The starting design is a 68-residue minibinder that lays two helices against bacterial large ribosomal subunit protein uL22.

Target sequence: MSQFNAYHKNARISAQKVRLVADLVRGMFADEALDTLKYQPQRGARMLEKVIKSAVGNAQDPDQNSGRSHRIEELVITDVRVDGGPMFKRIQPRARGMAFMIKKRSSHIRVGLTHIENV

Starting binder: SDEELIEAKVAYYAVAMPILRDLVVEGEMEETGDPESARKIGEEFRAAAEKLLVRYKARLEKGFAKRQ

Co-folded model of the target and the binder:
Amino acid sequence: MSQFNAYHKNARISAQKVRLVADLVRGMFADEALDTLKYQPQRGARMLEKVIKSAVGNAQDPDQNSGRSHRIEELVITDVRVDGGPMFKRIQPRARGMAFMIKKRSSHIRVGLTHIENV
Amino acid sequence: SDEELIEAKVAYYAVAMPILRDLVVEGEMEETGDPESARKIGEEFRAAAEKLLVRYKARLEKGFAKRQ
């Protein structure tokens, strides 16, 4: 179980390619993962960066850590996943008052970090 | 053993970096349509990844030593 977690619901991105990137950065130190993600142009890579930074922030917040602030260089990504989120239904108006439903996909991004000493 | 675990993690990392490079190149091609730009950013990533891989093993060794 990861020590420091962050979660982002309903990201408006296709999960498939971003999930591959997420899988490949699993096991990296958090700072290394951020360095590699900056090269990825995908919108989902930007979201993954944000979630990783949020999890780092949780690890560094002394109010949540009994006065301790964990160093980013010692945090390892032990849980990262991009799951399919709820599909949103949207009504699209058409000529002559007719309407039809379209579906939009979303994704959930979760990141968990663990201090290297506990990995 | 810790040595076996470190070796496995380094091996995974070494395999993951070329795949990540290919994704960088592919993404740049999709964004720009410029093969030279894609080649350039791919080389930049490869060079950065080599440095990260060298550091990764040492960082694992240091961290695992603290676990004892």

Helix 1 sets A16, I19 and L20 against the target's L24. Helix 2 puts F45 against target T36 and Y39, pairs R59 with target D31 and E32, and extends toward the target's C-terminus. All structures and binding outcomes here are model outputs, not measurements. Each candidate adds mutations to the best binder so far, the incumbent.

The first candidate is Y12D+L23S+F45L+Y56F. The binder's Y12 and Y56 hydrogen-bond to the target backbone at D23 and G27, respectively; L23 touches target K17 and L20, and F45 meets target T36 and Y39. Predicted binding is sharply down against the incumbent. The model finds no reliable placement, so no new contacts can be read. Removing two hydroxyls while shrinking two hydrophobic side chains may cost too much at once.

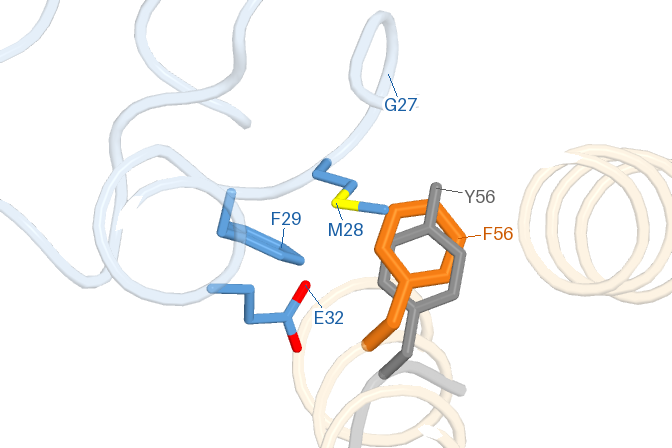
Y56F overlaid on the earlier pose near target G27, M28, F29 and E32, with the old side chain gray, the new one orange and target residues blue. Throughout, dashed lines are the polar contacts of just the one model drawn; only those that persist from model to model count as bonds in the text.

A16K+L23K puts lysines where the binder touches target L24, K17 and L20. The variant's modelled grip loosens greatly, and its pose is uncertain. Plausibly, charged groups suit this leucine surface poorly, and the target's K17 repels them.

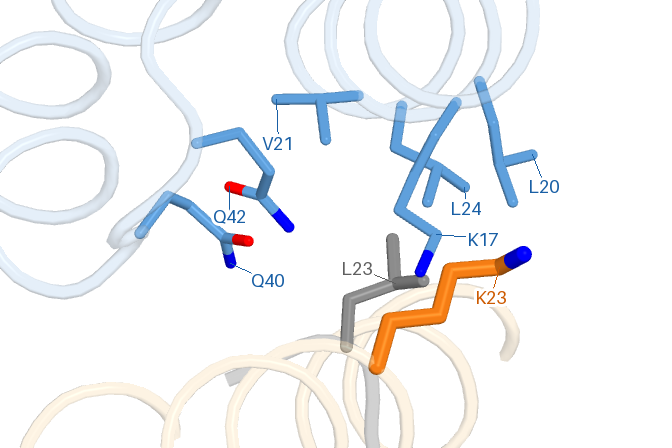
L23K overlaid on the earlier pose near target K17, L20, V21 and L24.

A16Y+E30F replaces the alanine against target L24 and a glutamate that forms a salt bridge with target K17. Our model estimates that the pair greatly diminishes binding. Again it cannot settle on a placement. Tyrosine may be too bulky for the site, though the missing charge pair could also matter.

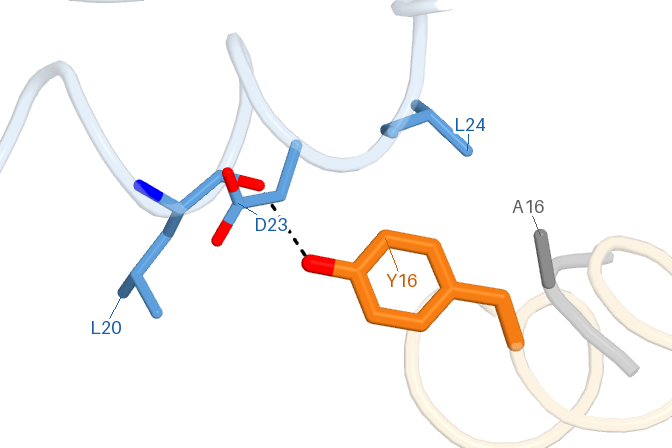
A16Y beside target L20, D23 and L24.

A16S+A48F changes two alanines, which touch target L24 and Y39, respectively. By prediction, it leaves the binder holding the target more tightly, and it becomes the incumbent. S16 only grazes target L24, while F48 spreads across target D35, T36 and Y39. The ring probably covers surface that alanine cannot reach. However, binder Y13 also trades its hydrogen bond with target E32 for bonds to the target backbone, so the gain may have several sources.

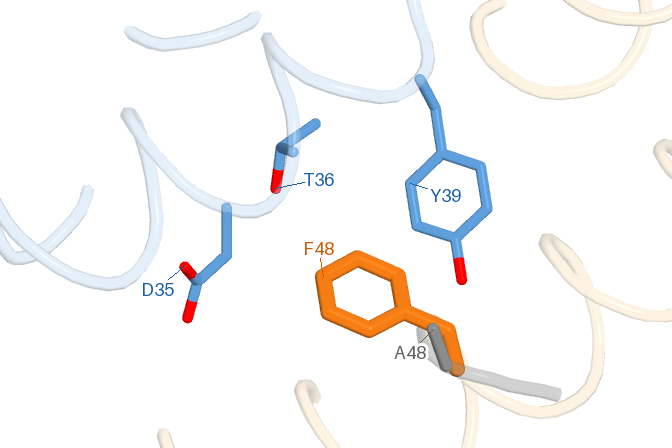
A48F beside target D35, T36 and Y39.

Y12R+P18S replaces the tyrosine bonded to the backbone of target D23 and a proline with no lasting target contact. Computed binding is up, and both mutations are carried forward. R12 hydrogen-bonds to the backbone at target D23 and R26, despite the latter's like charge, and binder S16 now bonds to the backbone of target L24. Arginine's reach and multiple donors may suit these carbonyls, while removing proline may steady helix 1.

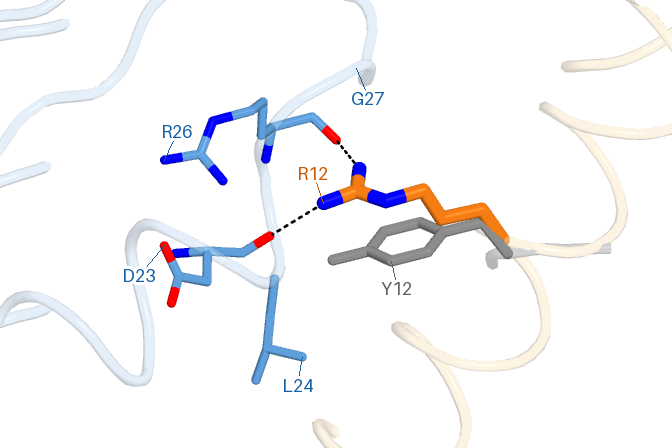
Y12R beside target D23, L24, R26 and G27.

Next comes K9M+L20F+R21A+L52S. Binder L20 touches target L24 and Q40, L52 rests on target E32, K9 grazes target V119, and R21 has no regular partner. The predicted grip tightens, making this the new incumbent.

F20 nestles among target V21, L24, V25, T36, L37 and Q40, suggesting that the ring fills a largely hydrophobic hollow better than leucine. S52 hydrogen-bonds to target E32, which also gains a salt bridge from binder R55. M9 merely brushes target G27, and A21 stays out of contact. The mutations arrive together, so none can take sole credit.

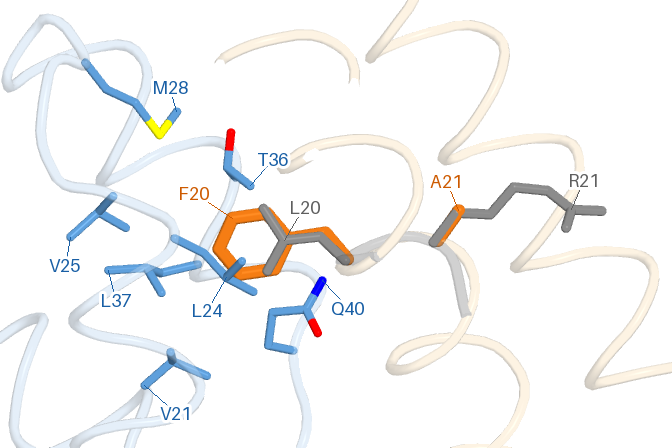
L20F and R21A, with target V21, L24, V25, T36, L37 and Q40.

R12S+F48N changes the arginine bonded to target D23 and R26 and the ring lying over target D35, T36 and Y39. Our model estimates that this diminishes binding. Neither new residue keeps a stable contact, and binder S52 and R55 let go of target E32. The short polar replacements probably cannot span the gap.

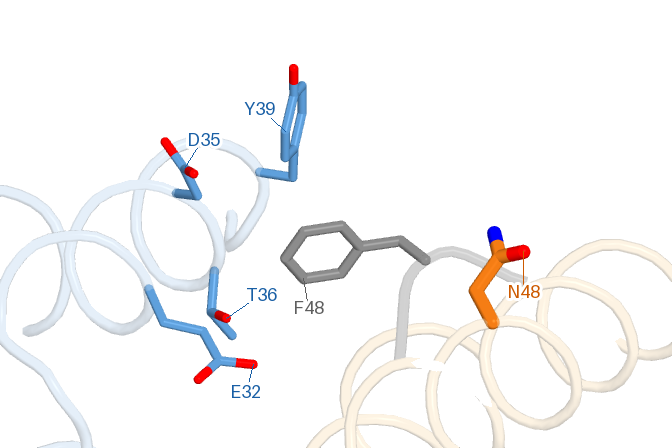
F48N beside target E32, D35, T36 and Y39.

In Y13F+R67Y, the old tyrosine touches target M28, and the arginine meets target E117 and the backbone of V119. The binder is expected to hold about as tightly as before, so the incumbent stays. F13 still touches target M28, suggesting the hydroxyl is dispensable. Y67 hydrogen-bonds to target E74 and lies along H115, I116 and E117, but losses elsewhere, including polar links to target E32, may offset this.

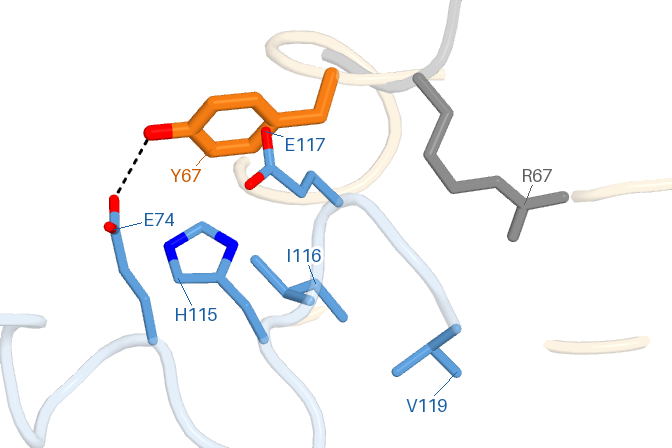
R67Y beside target E74, H115, I116, E117 and V119.

I41W+F48M alters two neighbours of target Y39, with F48 also covering target D35 and T36. Predicted binding is down against the incumbent. Both new residues touch only Y39 on the target, and the links from binder S52 and R55 to target E32 disappear. Flexible methionine seems a poor substitute for the flat ring, and the larger tryptophan finds no additional partner.

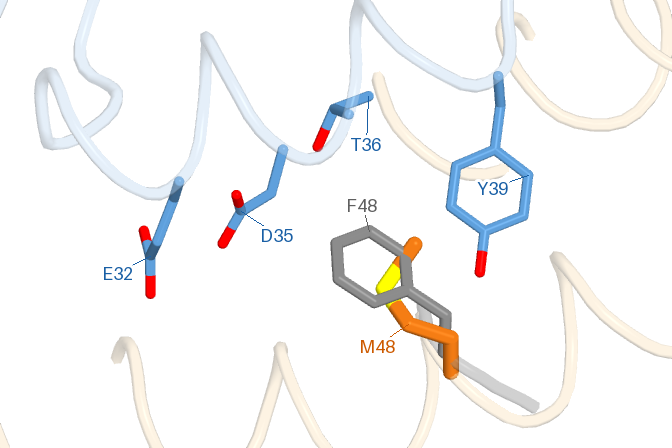
F48M beside target E32, D35, T36 and Y39.

E31M+G63Y changes residues that just skim the target, the first at P41 and the second at I116 and E117. The modelled grip neither tightens nor loosens appreciably, and neither mutation is kept. M31 rests against target P41, while Y63 touches target I116 and hydrogen-bonds to E74. Meanwhile, binder R12 loses its bond to target D23. New contacts at the edges need not add up to a net gain.

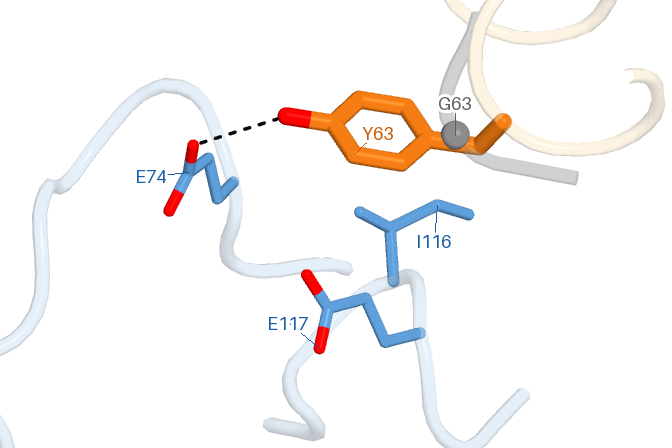
G63Y beside target E74, I116 and E117.

S16I+V24E replaces the serine bonded to the backbone of target L24 and a valine against target Y39. Our model estimates a steep fall in binding. Both positions keep their neighbours, but isoleucine cannot supply the serine's hydrogen bond, and binder F20 loses touch with target V25 and L37. The branched side chain may prop helix 1 away from the surface; putting a charge beside target Y39 may also be costly.

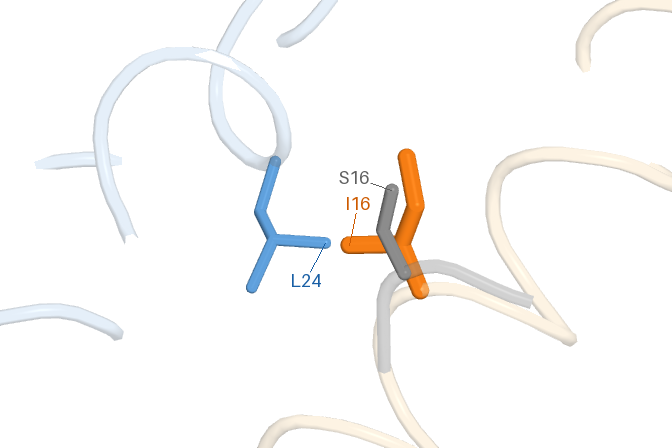
S16I beside target L24.

F45L+F48Y+R55E+R59K reworks helix 2. Both phenylalanines cover target T36 and Y39, both arginines pair with target E32, and R59 also pairs with target D31. The prediction leaves this binder holding far less tightly. L45 loses target T36, and Y48 gives up the ring's former contacts for a hydrogen bond to target E32. K59 keeps the bridge to target D31, but neither it nor E55 pairs with E32. Lost packing and poorer charge matching probably compound each other.

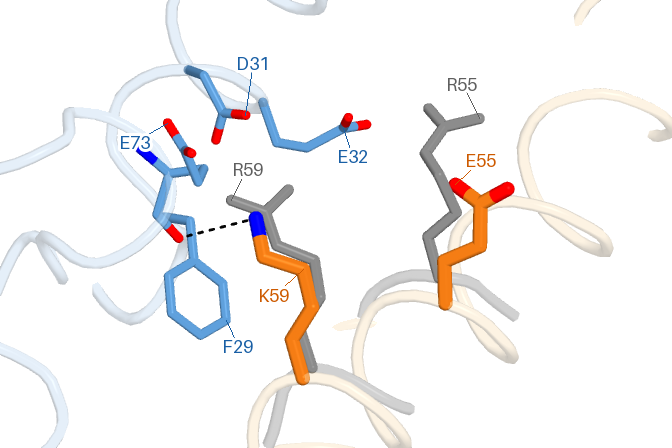
R59K and R55E, with target F29, D31, E32 and E73.

In Y13H+E31R+K40A+Y56S, binder Y13 touches target M28, Y56 meets target G27 and F29, E31 skims target P41, and K40 has no lasting contact. Computed binding is about flat, and the incumbent stays. H13 and S56 still touch target M28 and F29, respectively, while R31 and A40 have no steady partners. The hydrogen bond to target G27 is gone, suggesting that it is not essential.

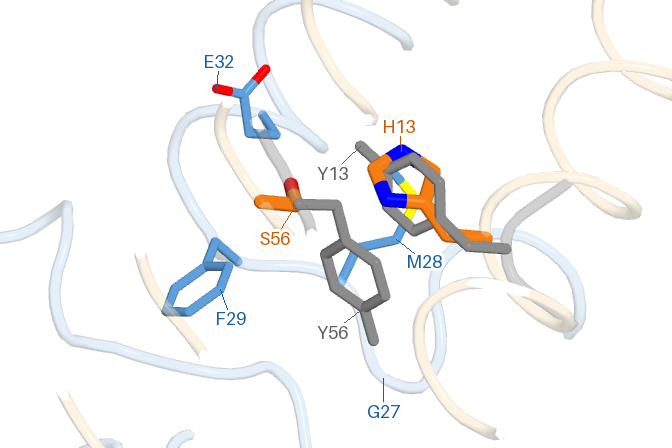
Y56S and Y13H, with target G27, M28, F29 and E32.

M9T+R67I changes a methionine that brushes target G27 and the arginine that meets target E117 and V119. The predicted grip loosens. T9 falls out of contact, and I67 only grazes target I116 and E117, with no hydrogen bond to V119. Binder R12 and S16 also lose their bonds to target D23 and L24, so weaker anchoring on either helix could be responsible.

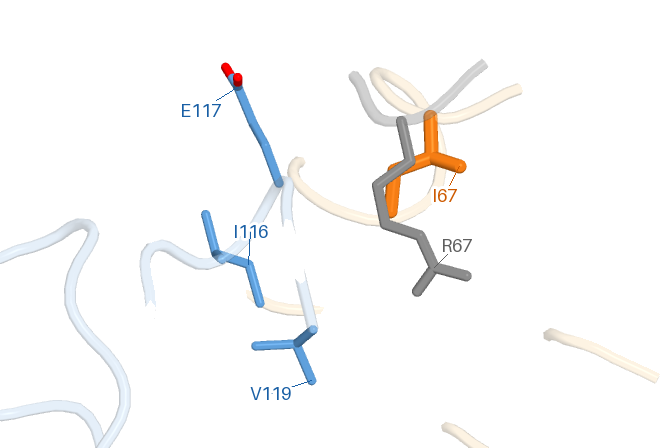
R67I beside target I116, E117 and V119.

F20L+F48E replaces the ring in the hollow around target L24 and the ring over target D35, T36 and Y39. Our model estimates that binding diminishes greatly. The leucine reaches target L24, T36 and Q40 but misses V21, V25 and L37. E48 makes no stable contact, perhaps because the target's acidic E32 and D35 repel it.

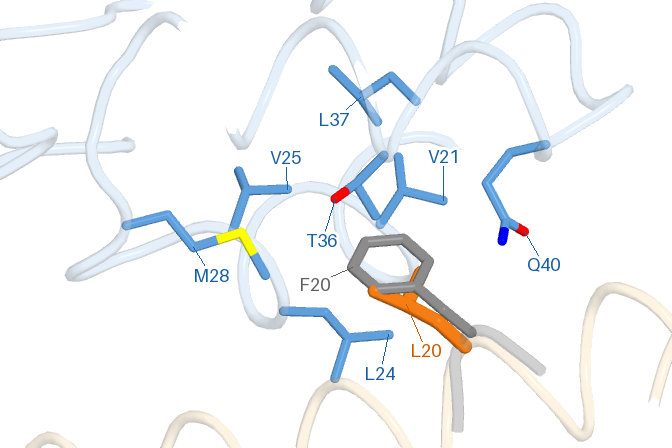
F20L with target V21, L24, V25, T36, L37 and Q40.

Y13Q+F20H+L23K+F45I changes residues that touch, in order, the target's M28, its hydrophobic hollow, its L20, and its T36 and Y39. The binder is expected to hold much less tightly. The pose shifts: H20 hydrogen-bonds to target Q40 but leaves much of the hollow, and I45 loses contact. Q13 bonds to the backbone of target L24, and K23 still touches target L20. The new hydrogen bonds apparently cannot repay the lost hydrophobic burial.

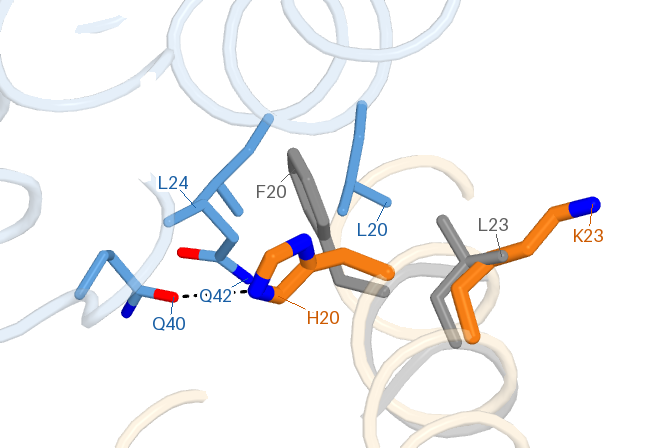
F20H and L23K near target L20, L24, Q40 and Q42, with the old binder overlaid on the new pose.

R59L+F64Q replaces a phenylalanine against target I116 and the arginine that lies on target F29, pairs with D31 and E32, and bonds to the backbone of E73. Predicted binding is far down against the incumbent. L59 retains only target F29, and Q64 has no regular partner. Binder R55 picks up target D31, but this seems insufficient to replace the polar network and the ring's contact.

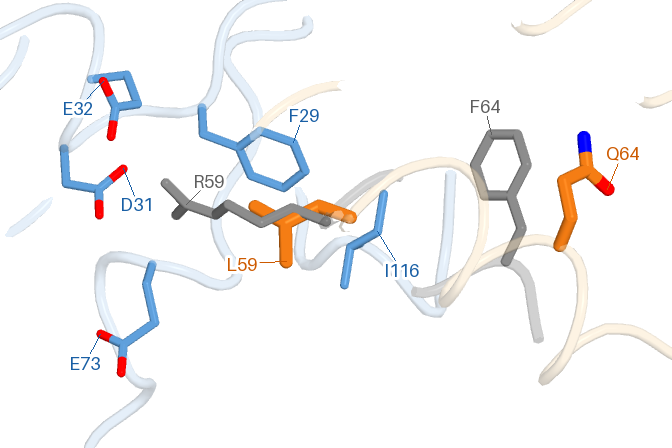
R59L and F64Q, with target F29, D31, E32, E73 and I116.

The best design overall is K9M+Y12R+A16S+P18S+L20F+R21A+A48F+L52S. It is predicted to bind far better than the start, with a confidently modelled interface.

Final binder: SDEELIEAMVARYAVSMSIFADLVVEGEMEETGDPESARKIGEEFRAFAEKSLVRYKARLEKGFAKRQ

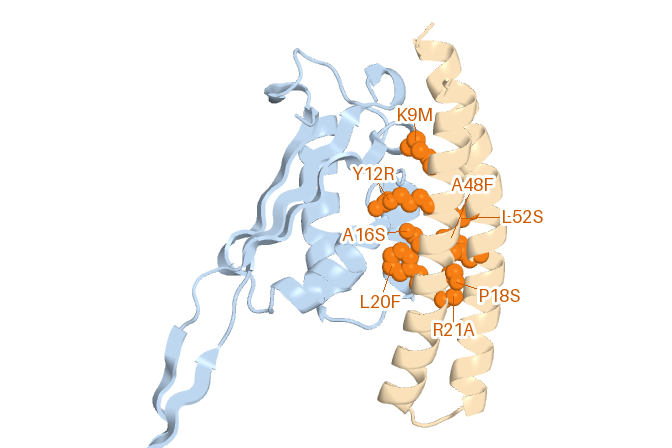
The final complex, with the target pale blue, the binder pale orange and side chains that differ from the start as orange spheres.

For this target, the predictions favor a hydrophobic centre bordered by well-placed polar groups. Because every candidate combines mutations, the preferences at single positions are inferences. The centre calls for phenylalanine at binder position 20, in the hollow lined by target V21, L24, V25 and L37, and at positions 45 and 48, over target T36 and Y39. Leucine at position 23 extends this surface to target L20.

Around that centre, the predictions favor a small residue such as serine at binder position 16 and arginine at 12, both bonding to the target backbone. The target's acidic D31 and E32 are best met by binder R59, supported by R55 and S52. Binder F64 and R67 are reasonable choices against the target's C-terminus, while positions 13, 31, 56 and 63 appear more tolerant.

The predictions argue against bulk at binder position 16, against lysine at 23 or glutamate at 24 or 48, against smaller or more polar replacements for the central phenylalanines, and against giving up R59. Extra contacts at the rim bring no clear predicted gain here, so preserving the centre and its polar anchors comes first.